The target is a polyketide cyclase/dehydrase from Nocardia.

Target sequence: MPNNLEASIDIAAAPEKVWSIVSDLSRVSELSPTTLKMIALGGVRDGAFTVNVNKVGWKIYPTTSRIVSFEPNKSFAFRMNENRTVWRYDLQPTATGTRVVETRTVDAKGLPGWLRGTIKVAMGGEQKFEADLVAGMRETLSKVKAAAER

Starting minibinder sequence: MSKLSEESREELKELIKELRRAIEEAGVEEVKELAEKFADKLEELLENNRLSLEDYRKAVDEFMESIQGYGALSVSVLFKMAEISEVLQKNQ

Predicted structure:
């Protein structure tokens, strides 16, 4: 099974300001190293399906997700349908602003064993791939910080 | 009644036609049948001036639930669904 991944950052801005950036799907290409566009079918809300346009190298390909948490100023999470990874942003008020914790977990419960093996290969059972993902997560958080503190 | 402009209404008519063409190219017959029902629902809503962003979301939710377990929709179908959503979003 792939490891749970985590990155965090402290941002000198109120949770409402940070939320306006993290939850704004029109900004996804600015914040994500691989996702060009993320469209919530029928609008952004808890439970919405999204169509995501991704680019890795020369390949452009769609993925889909379901928004599984949409709590204003608190959390935003979506589960990728193709590999069952859950990407989550949690906002925690601090004395000087907001701490943002970004996690990637795998919801593999109830999956058949052959699918769990596919997820492991696709999502990285290799240390280098997961280290690259964490670096990308930190880059995303740094961009959120830069946008929020302007 | 939805608050679609005449231009958006015509654009949605064309997008639904394009969606049906994308569905025809899909290889999985069970998904194709369910996708055609989805397109029928959208056309009905549009013809009755009831295709709102919220009604689109409900139709999408029902469709996606119905195809759970059949694997992925084709690239063309997914992109047409996203285009329809964007047109409806503009008319919010």
């Amino acid at each position: 099974m792939p490891n749970n991944l985590e990155a965090s950052i402290d941002i000198a801005a109120a949770p409402e300001k940070v939320w306006s950036i993290v939850s704004d799907l029109s900004r996804v290409s600015e914040l994500s190293p691989t996702t060009l566009k993320m469209i919530a079918l029928g609008g952004v809300r808890d439970g919405a399906f999204t169509v995501n346009v991704n680019k890795v190298g020369w390949k452009i390909y769609p993925t889909t997700s379901r928004i599984v948490s949409f709590e204003p100023n608190k959390s935003f999470a979506f589960r990728m349908n193709e590999n069952r990874t859950v990407w989550r942003y949690d906002l925690q008020p601090t004395a000087t602003g907001t701490r943002v914790v970004e996690t990637r977990t795998v919801d593999a419960k109830g999956l058949p064993g052959w699918l769990r093996g596919t997820i492991k290969v696709a999502m990285g059972g290799e240390q280098k791939f997961e280290a690259d993902l964490v670096a990308g997560m930190r880059e995303t958080l740094s961009k959120v910080k830069a946008a929020a503190e302007r | 009644m939805s608050k679609l402009s005449e231009e958006s209404r015509e654009e949605l008519k064309e997008l639904i036609k394009e969606l049906r063409r994308a569905i025809e190219e899909a290889g999985v017959e069970e998904v194709k049948e369910l996708a055609e029902k989805f397109a029928d629902k959208l056309e009905e809503l549009l013809e009755n001036n009831r295709l709102s962003l919220e009604d689109y979301r409900k139709a999408v939710d029902e469709f996606m639930e119905s195809i759970q377990g059949y694997g992925a929709l084709s690239v063309s179908v997914l992109f047409k669904m996203a285009e329809i959503s964007e047109v409806l979003q503009k008319n919010q």

All structures and binding effects described here are computed predictions, not measurements.

Does p.Ala72Pro+p.Phe79Tyr turn the starting design into a better or a worse binder? A better one, the prediction says. Binder position 72 lies in a loop and makes no steady contact with the target as either alanine or proline. Position 79, in the binder's fourth helix, rests against target Val53 and Pro62 with either aromatic ring. Proline can stiffen a loop and tyrosine adds a hydroxyl, but the contacts do not explain the gain. Both substitutions enter the parent sequence, the best design so far, on which each new mutant is built and against which it is judged.

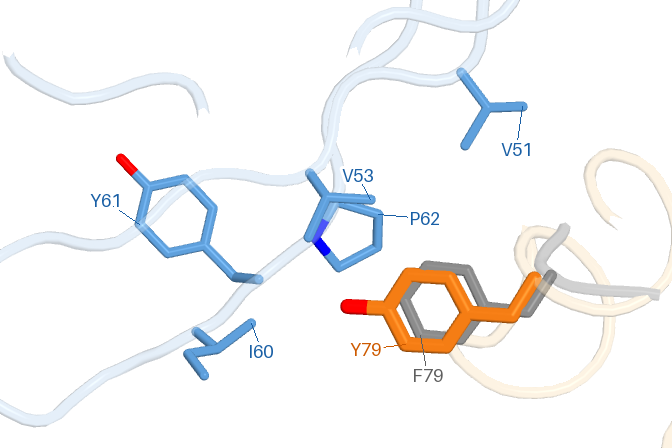
Close-up of p.Phe79Tyr near target Val53 and Pro62, with the old side chain in gray, the new one in orange and target residues in blue. The close-ups each come from a single predicted structure, whose polar contacts are dashed; some don't hold up in repeat predictions, and the text doesn't count them.

How does p.Ala82Trp+p.Ser85Arg change affinity for the target? It is predicted to lower it sharply. In the parent's fourth helix, Ala82 fits against target Ile39 and Val51, while Ser85 touches target Leu41 and hydrogen-bonds to the backbone of Ala40 and Gly42. The mutant cannot be placed reliably on the target, so its contacts are unknown. Two small residues have become very large ones, which plausibly holds the helix away from the surface. The parent sequence stays.

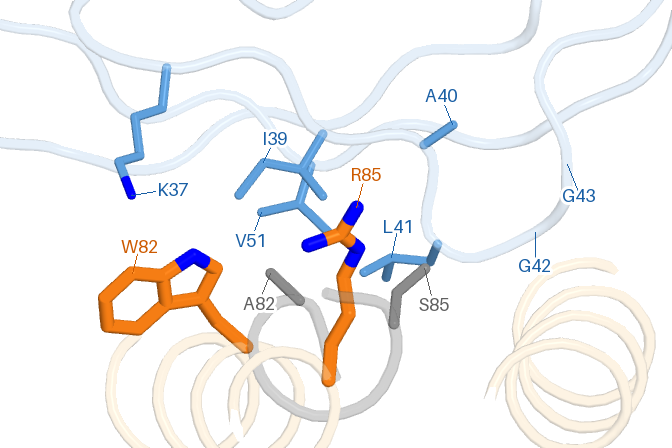
Close-up of p.Ala82Trp+p.Ser85Arg with target Ile39, Ala40, Leu41, Gly42 and Val51.

What is the effect of p.Leu53Tyr+p.Tyr56Ser on how well the binder recognises the target? Predicted recognition suffers. Both positions are in the binder's third helix, facing a target loop. Leu53 touches only target Gly42, whereas Tyr53 covers Gly42 and Gly43 and hydrogen-bonds to the backbone of Ala40 and Gly43. Serine at 56, however, gives up the tyrosine's light contact with target Leu41 and Gly42.

Elsewhere, binder Glu65 gains a salt bridge to target Arg66, but the fourth helix loses the contacts of Met81 with target Leu41 and Ala82 with target Ile39, along with the hydrogen bond from Ser85 to target Gly42. These losses seem to outweigh the gains, and neither substitution is kept.

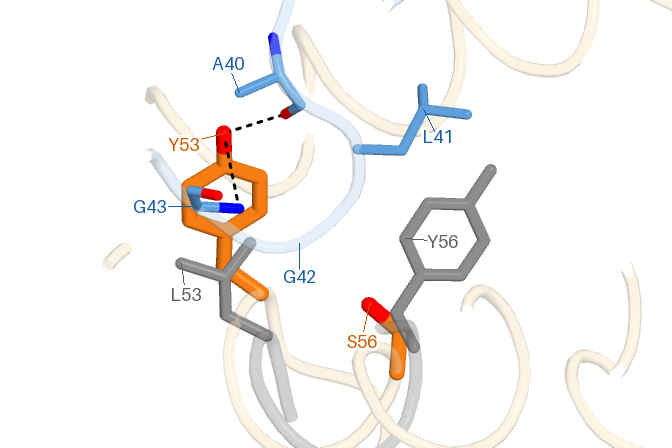
Close-up of p.Leu53Tyr+p.Tyr56Ser with target Ala40, Leu41, Gly42 and Gly43.

Would the binder bind better or worse after p.Tyr79Arg+p.Gln89Tyr? Much worse, according to the prediction. Binder Tyr79 lies against target Val53 and Pro62, but arginine there makes no lasting contact. A flexible, charged side chain is probably a poor replacement for a ring on this nonpolar patch. Further along the helix, Gln89 only grazes target Gly43, and tyrosine loses even that. The parent sequence is unchanged.

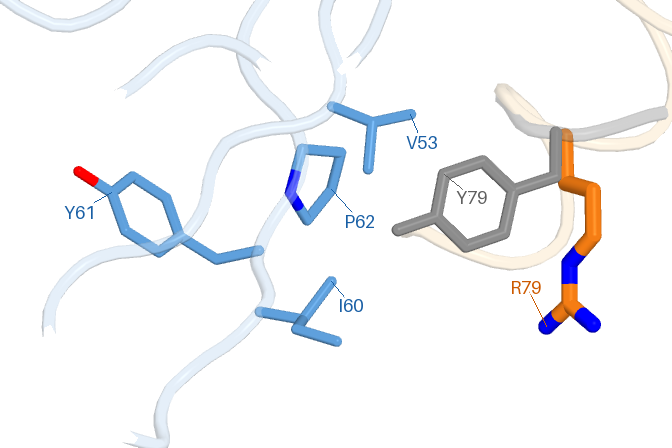
Close-up of p.Tyr79Arg with target Val53, Ile60, Tyr61 and Pro62.

Is the binder improved by p.Leu78Ile+p.Ala82Leu+p.Ser85Gln? It appears not; predicted binding worsens greatly, and no dependable complex emerges. In the parent, Leu78 spans target Val51, Pro62 and Thr64. Isoleucine keeps its size but branches closer to the backbone, while the other two substitutions enlarge the small residues facing target Ile39 and Leu41. Crowding at binder positions 82 and 85 is again a reasonable guess, though no single substitution can be blamed. The mutant is set aside.

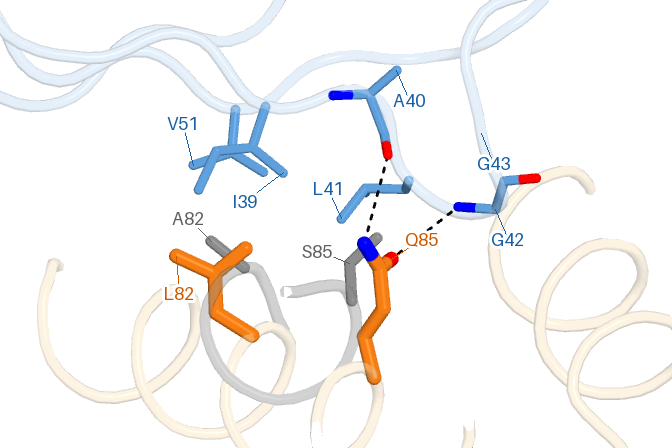
Close-up of p.Ala82Leu+p.Ser85Gln with target Ile39, Ala40, Leu41, Gly42 and Val51.

How does p.Leu53Tyr+p.Tyr56Phe+p.Val75Ala alter the interaction between binder and target? The modelled interaction is enhanced. Binder Tyr53 extends the leucine's contact from target Gly42 to Gly43 and hydrogen-bonds to the Gly43 backbone. Glycines leave the backbone exposed, which suits a flat ring with a polar tip. Binder Phe56 settles onto target Leu41 and Gly42, which tyrosine only brushed, and Ala75 keeps the valine's contact with target Pro62.

Tyr53 also appears in the weaker mutant with Ser56, so its company seems to matter, with the ring at 56 a likely contributor. All three substitutions join the parent sequence.

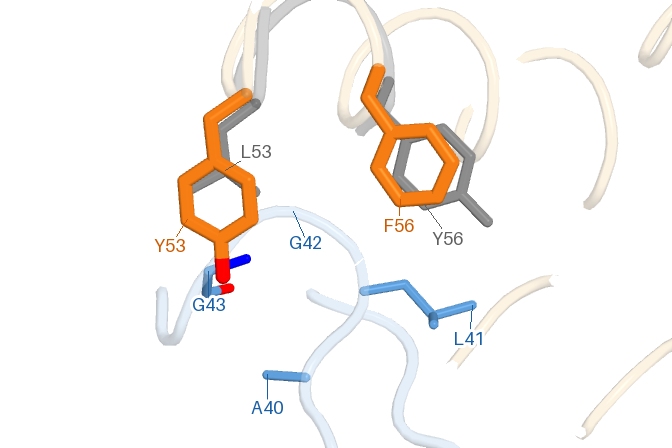
Close-up of p.Leu53Tyr+p.Tyr56Phe with target Ala40, Leu41, Gly42 and Gly43.

Does p.Arg57Glu+p.Tyr79Phe+p.Glu86Lys make a better or a worse binder? A far worse one is predicted, with no trustworthy placement on the target. In the parent, Arg57 touches target Gly42 and Arg45 despite the like charge, so glutamate might look attractive there. But binder Glu86 forms a salt bridge with target Lys37 and touches Ile39, and lysine would turn that attraction into repulsion. Phe79 already sits on target Val53 and Pro62 in the starting design, which makes the two charge reversals the likelier cause. Nothing is carried forward.

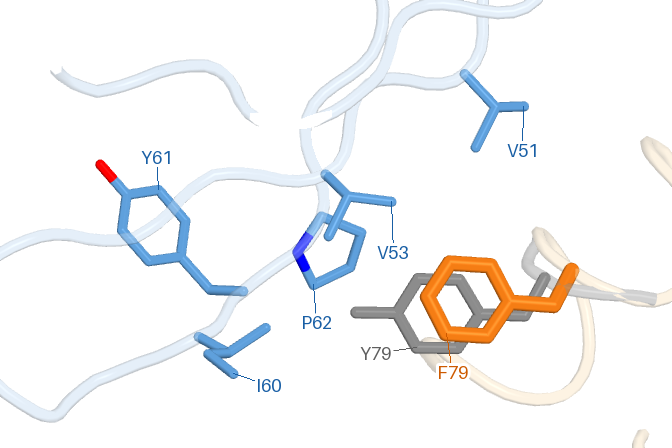
Close-up of p.Tyr79Phe with target Val51, Val53 and Pro62.

What does p.Glu65Asp+p.Ala75Gly+p.Tyr79Phe do to affinity? It is expected to lower it. In the binder's third helix, Asp65 forms a salt bridge with target Arg66, which glutamate hardly reaches, and Phe79 keeps the contacts with target Val53 and Pro62. Glycine at 75, however, nearly loses touch with target Pro62. Removing that methyl group may cost both packing and helix stability, although the loss of the tyrosine hydroxyl could also count. The parent sequence stands.

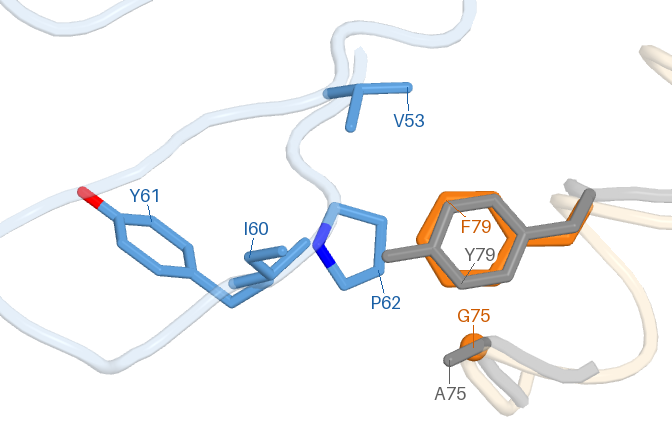
Close-up of p.Ala75Gly+p.Tyr79Phe with target Val53, Ile60, Tyr61 and Pro62.

How does p.Glu65Ile+p.Gln68Glu affect recognition of the target? Predicted recognition looks essentially the same. Binder position 65 trades a faint contact with target Arg66 for nonpolar packing against Phe49. Position 68, in a binder loop, has no consistent target contact before or after. The new packing may be worth little, or the other substitution may offset it. The pair is not adopted.

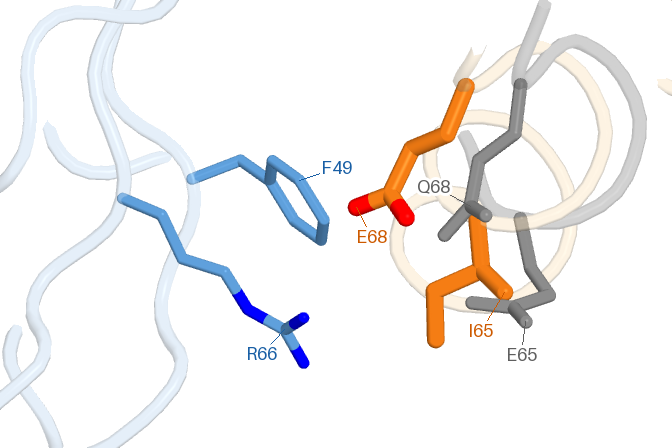
Close-up of p.Glu65Ile+p.Gln68Glu with target Phe49 and Arg66.

Would binding be better or worse after p.Phe56Met+p.Met64Phe+p.Tyr79Met? Far worse, the model suggests. Binder Met56 loses the ring's contact with target Leu41 and only skims Gly42, while Met79 keeps target Val53 but loses Pro62. Binder Phe64 touches target Phe49 as methionine does, and binder Val60 now reaches it too. Methionine is nonpolar, so the two thinned contacts suggest that the breadth of a ring matters as well as its greasiness. The parent sequence remains.

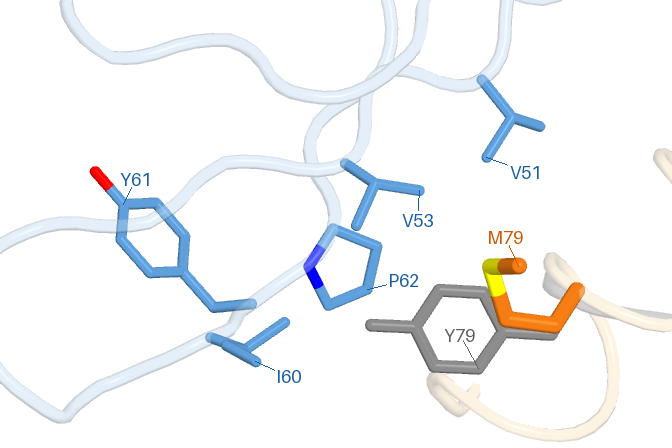
Close-up of p.Tyr79Met with target Val51, Val53 and Pro62.

Does p.Met64Ile+p.Met81Trp improve the binder? Apparently not; predicted binding falls steeply, and the mutant finds no convincing position on the target. In the parent, Met64 lies against target Phe49 and Met81 against target Leu41. Methionine can bend to fit, whereas branched isoleucine and bulky tryptophan are less accommodating, so either may disturb the packing. Both are dropped.

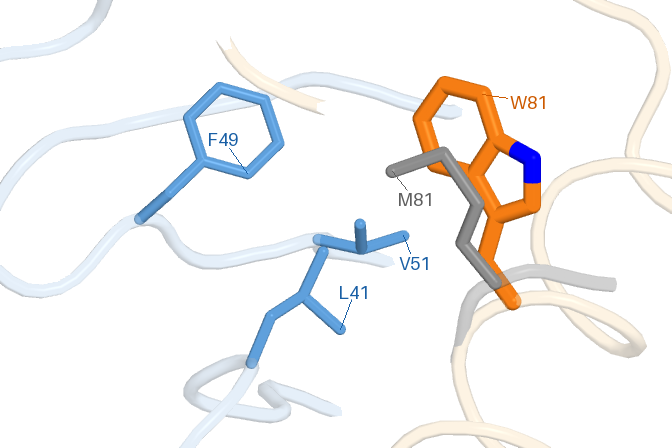
Close-up of p.Met81Trp with target Leu41, Phe49 and Val51.

In what way does p.Ala75Gly+p.Ser85Ala alter the interaction? The computed interaction is diminished. Binder Gly75 again makes only marginal contact with target Pro62. Binder Ala85 still touches target Leu41 but, lacking a hydroxyl, loses the hydrogen bond to the Gly42 backbone. A new bond from binder Tyr53 to the backbone of target Ala40 evidently does not make up for these losses. The parent sequence is retained.

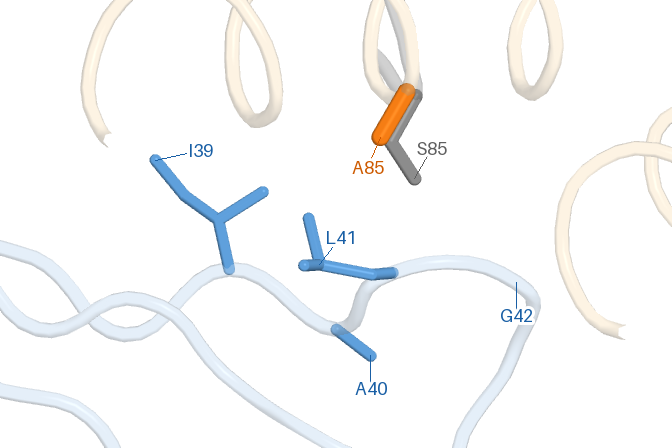
Close-up of p.Ser85Ala with target Ile39, Ala40, Leu41 and Gly42.

Is the binder better or worse with p.Glu65Ile+p.Met81Leu? Better, by prediction. Binder Ile65 again leaves the fringe of target Arg66 to lie against Phe49. Binder Leu81 preserves the contact with target Leu41, using a less flexible side chain that suits a helix. Binder Arg57 also gains a hydrogen bond to the backbone of target Gly42. Since Ile65 brings no clear gain alongside Glu68, Leu81 may be important, but neither is tested alone. Both become part of the parent sequence.

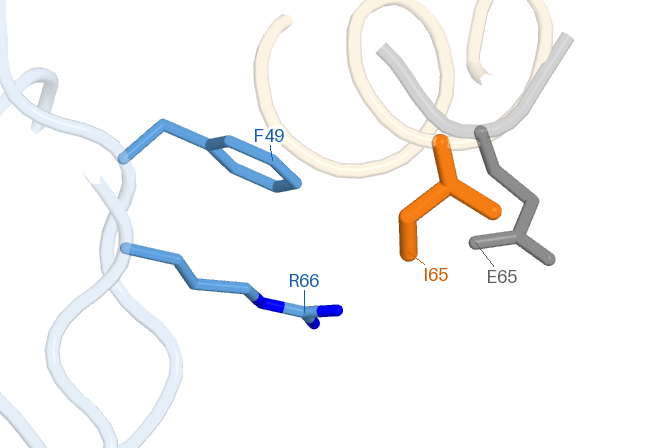
Close-up of p.Glu65Ile with target Phe49 and Arg66.

How does affinity respond to p.Met64Tyr+p.Ala75Val? It is predicted to drop sharply, and the binding geometry becomes too uncertain to read. In the parent, Met64 contacts target Phe49 and Ala75 contacts target Pro62. Valine at 75 fits in the earlier designs, so suspicion falls mainly on Tyr64, whose rigid ring and hydroxyl may sit badly against Phe49. The parent sequence is kept.

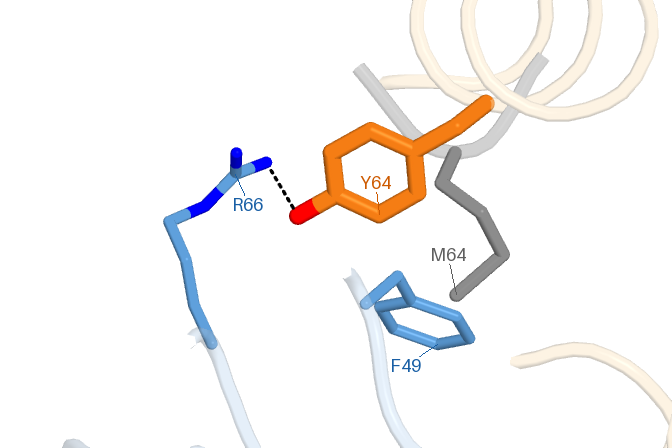
Close-up of p.Met64Tyr with target Phe49 and Arg66.

What effect does p.Arg57Gln+p.Leu78Lys+p.Tyr79Lys have on recognition? Predicted recognition suffers badly, and no credible bound arrangement is found. The mutant replaces binder Arg57, which hydrogen-bonds to the backbone of target Gly42 and lies against Arg45. It also puts two positive charges where binder Leu78 and Tyr79 cover target Val51, Val53, Pro62 and Thr64. Burying lysines on that largely nonpolar surface is probably costly. None of these substitutions is retained.

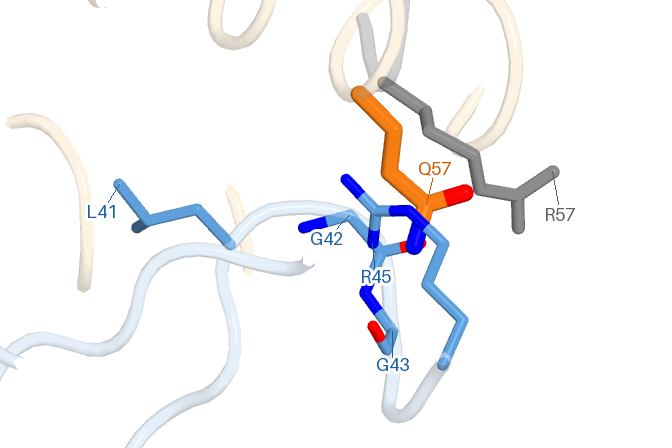
Close-up of p.Arg57Gln, with the mutant laid onto the parent's pose, near target Leu41, Gly42, Gly43 and Arg45.

Would the binder fare better or worse after p.Phe56Leu+p.Gln68Glu? Worse, in the prediction. Binder Leu56 loses target Leu41 and scarcely meets Gly42, and binder Arg57 loses its hydrogen bond to the Gly42 backbone. In the binder loop, Gln68 brushes target Phe49 and Arg66, while Glu68 brushes only Arg66. As with serine and methionine at 56, leucine seems unable to cover the target loop as phenylalanine does. The parent sequence does not change.

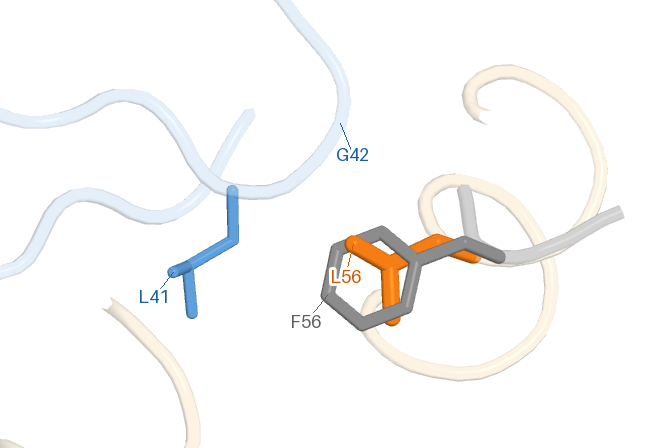
Close-up of p.Phe56Leu with target Leu41 and Gly42.

The best design overall carries p.Leu53Tyr+p.Tyr56Phe+p.Glu65Ile+p.Ala72Pro+p.Val75Ala+p.Phe79Tyr+p.Met81Leu. It is predicted to bind far better than the starting design, with a confidently modelled interface.

Final sequence: MSKLSEESREELKELIKELRRAIEEAGVEEVKELAEKFADKLEELLENNRLSYEDFRKAVDEFMISIQGYGPLSASVLYKLAEISEVLQKNQ

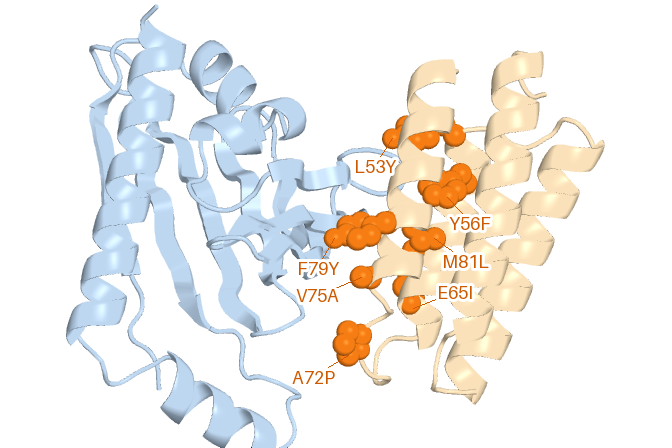
The whole final complex, with the target in pale blue, the binder in pale orange and the side chains that differ from the start as orange spheres.

What does this target want from a binder? Because the substitutions come in groups, individual preferences are inferences, but the predictions favor two helices that cover its nonpolar strand surface and its loop from Leu41 to Arg45. On the binder's third helix, they favor Tyr53 and Phe56 as rings against that loop, Val60 on target Leu41, and nonpolar Met64 and Ile65 on target Phe49. Binder Arg57 bonds to the loop backbone, and binder Asp61 forms a salt bridge with target Arg45.

On the fourth helix, the predictions favor Ala75, Leu78 and an aromatic Tyr79 around target Pro62, with Leu81 on target Leu41. They also favor a small Ala82 against target Ile39 and Val51, a small hydrogen-bonding Ser85 beside target Gly42, and an acidic Glu86 facing target Lys37. They disfavor designs with bulk at binder positions 82 and 85, tryptophan at 81, positive charge at 78, 79 or 86, glycine at 75, replacements for Met64, or no ring at 56 or 79.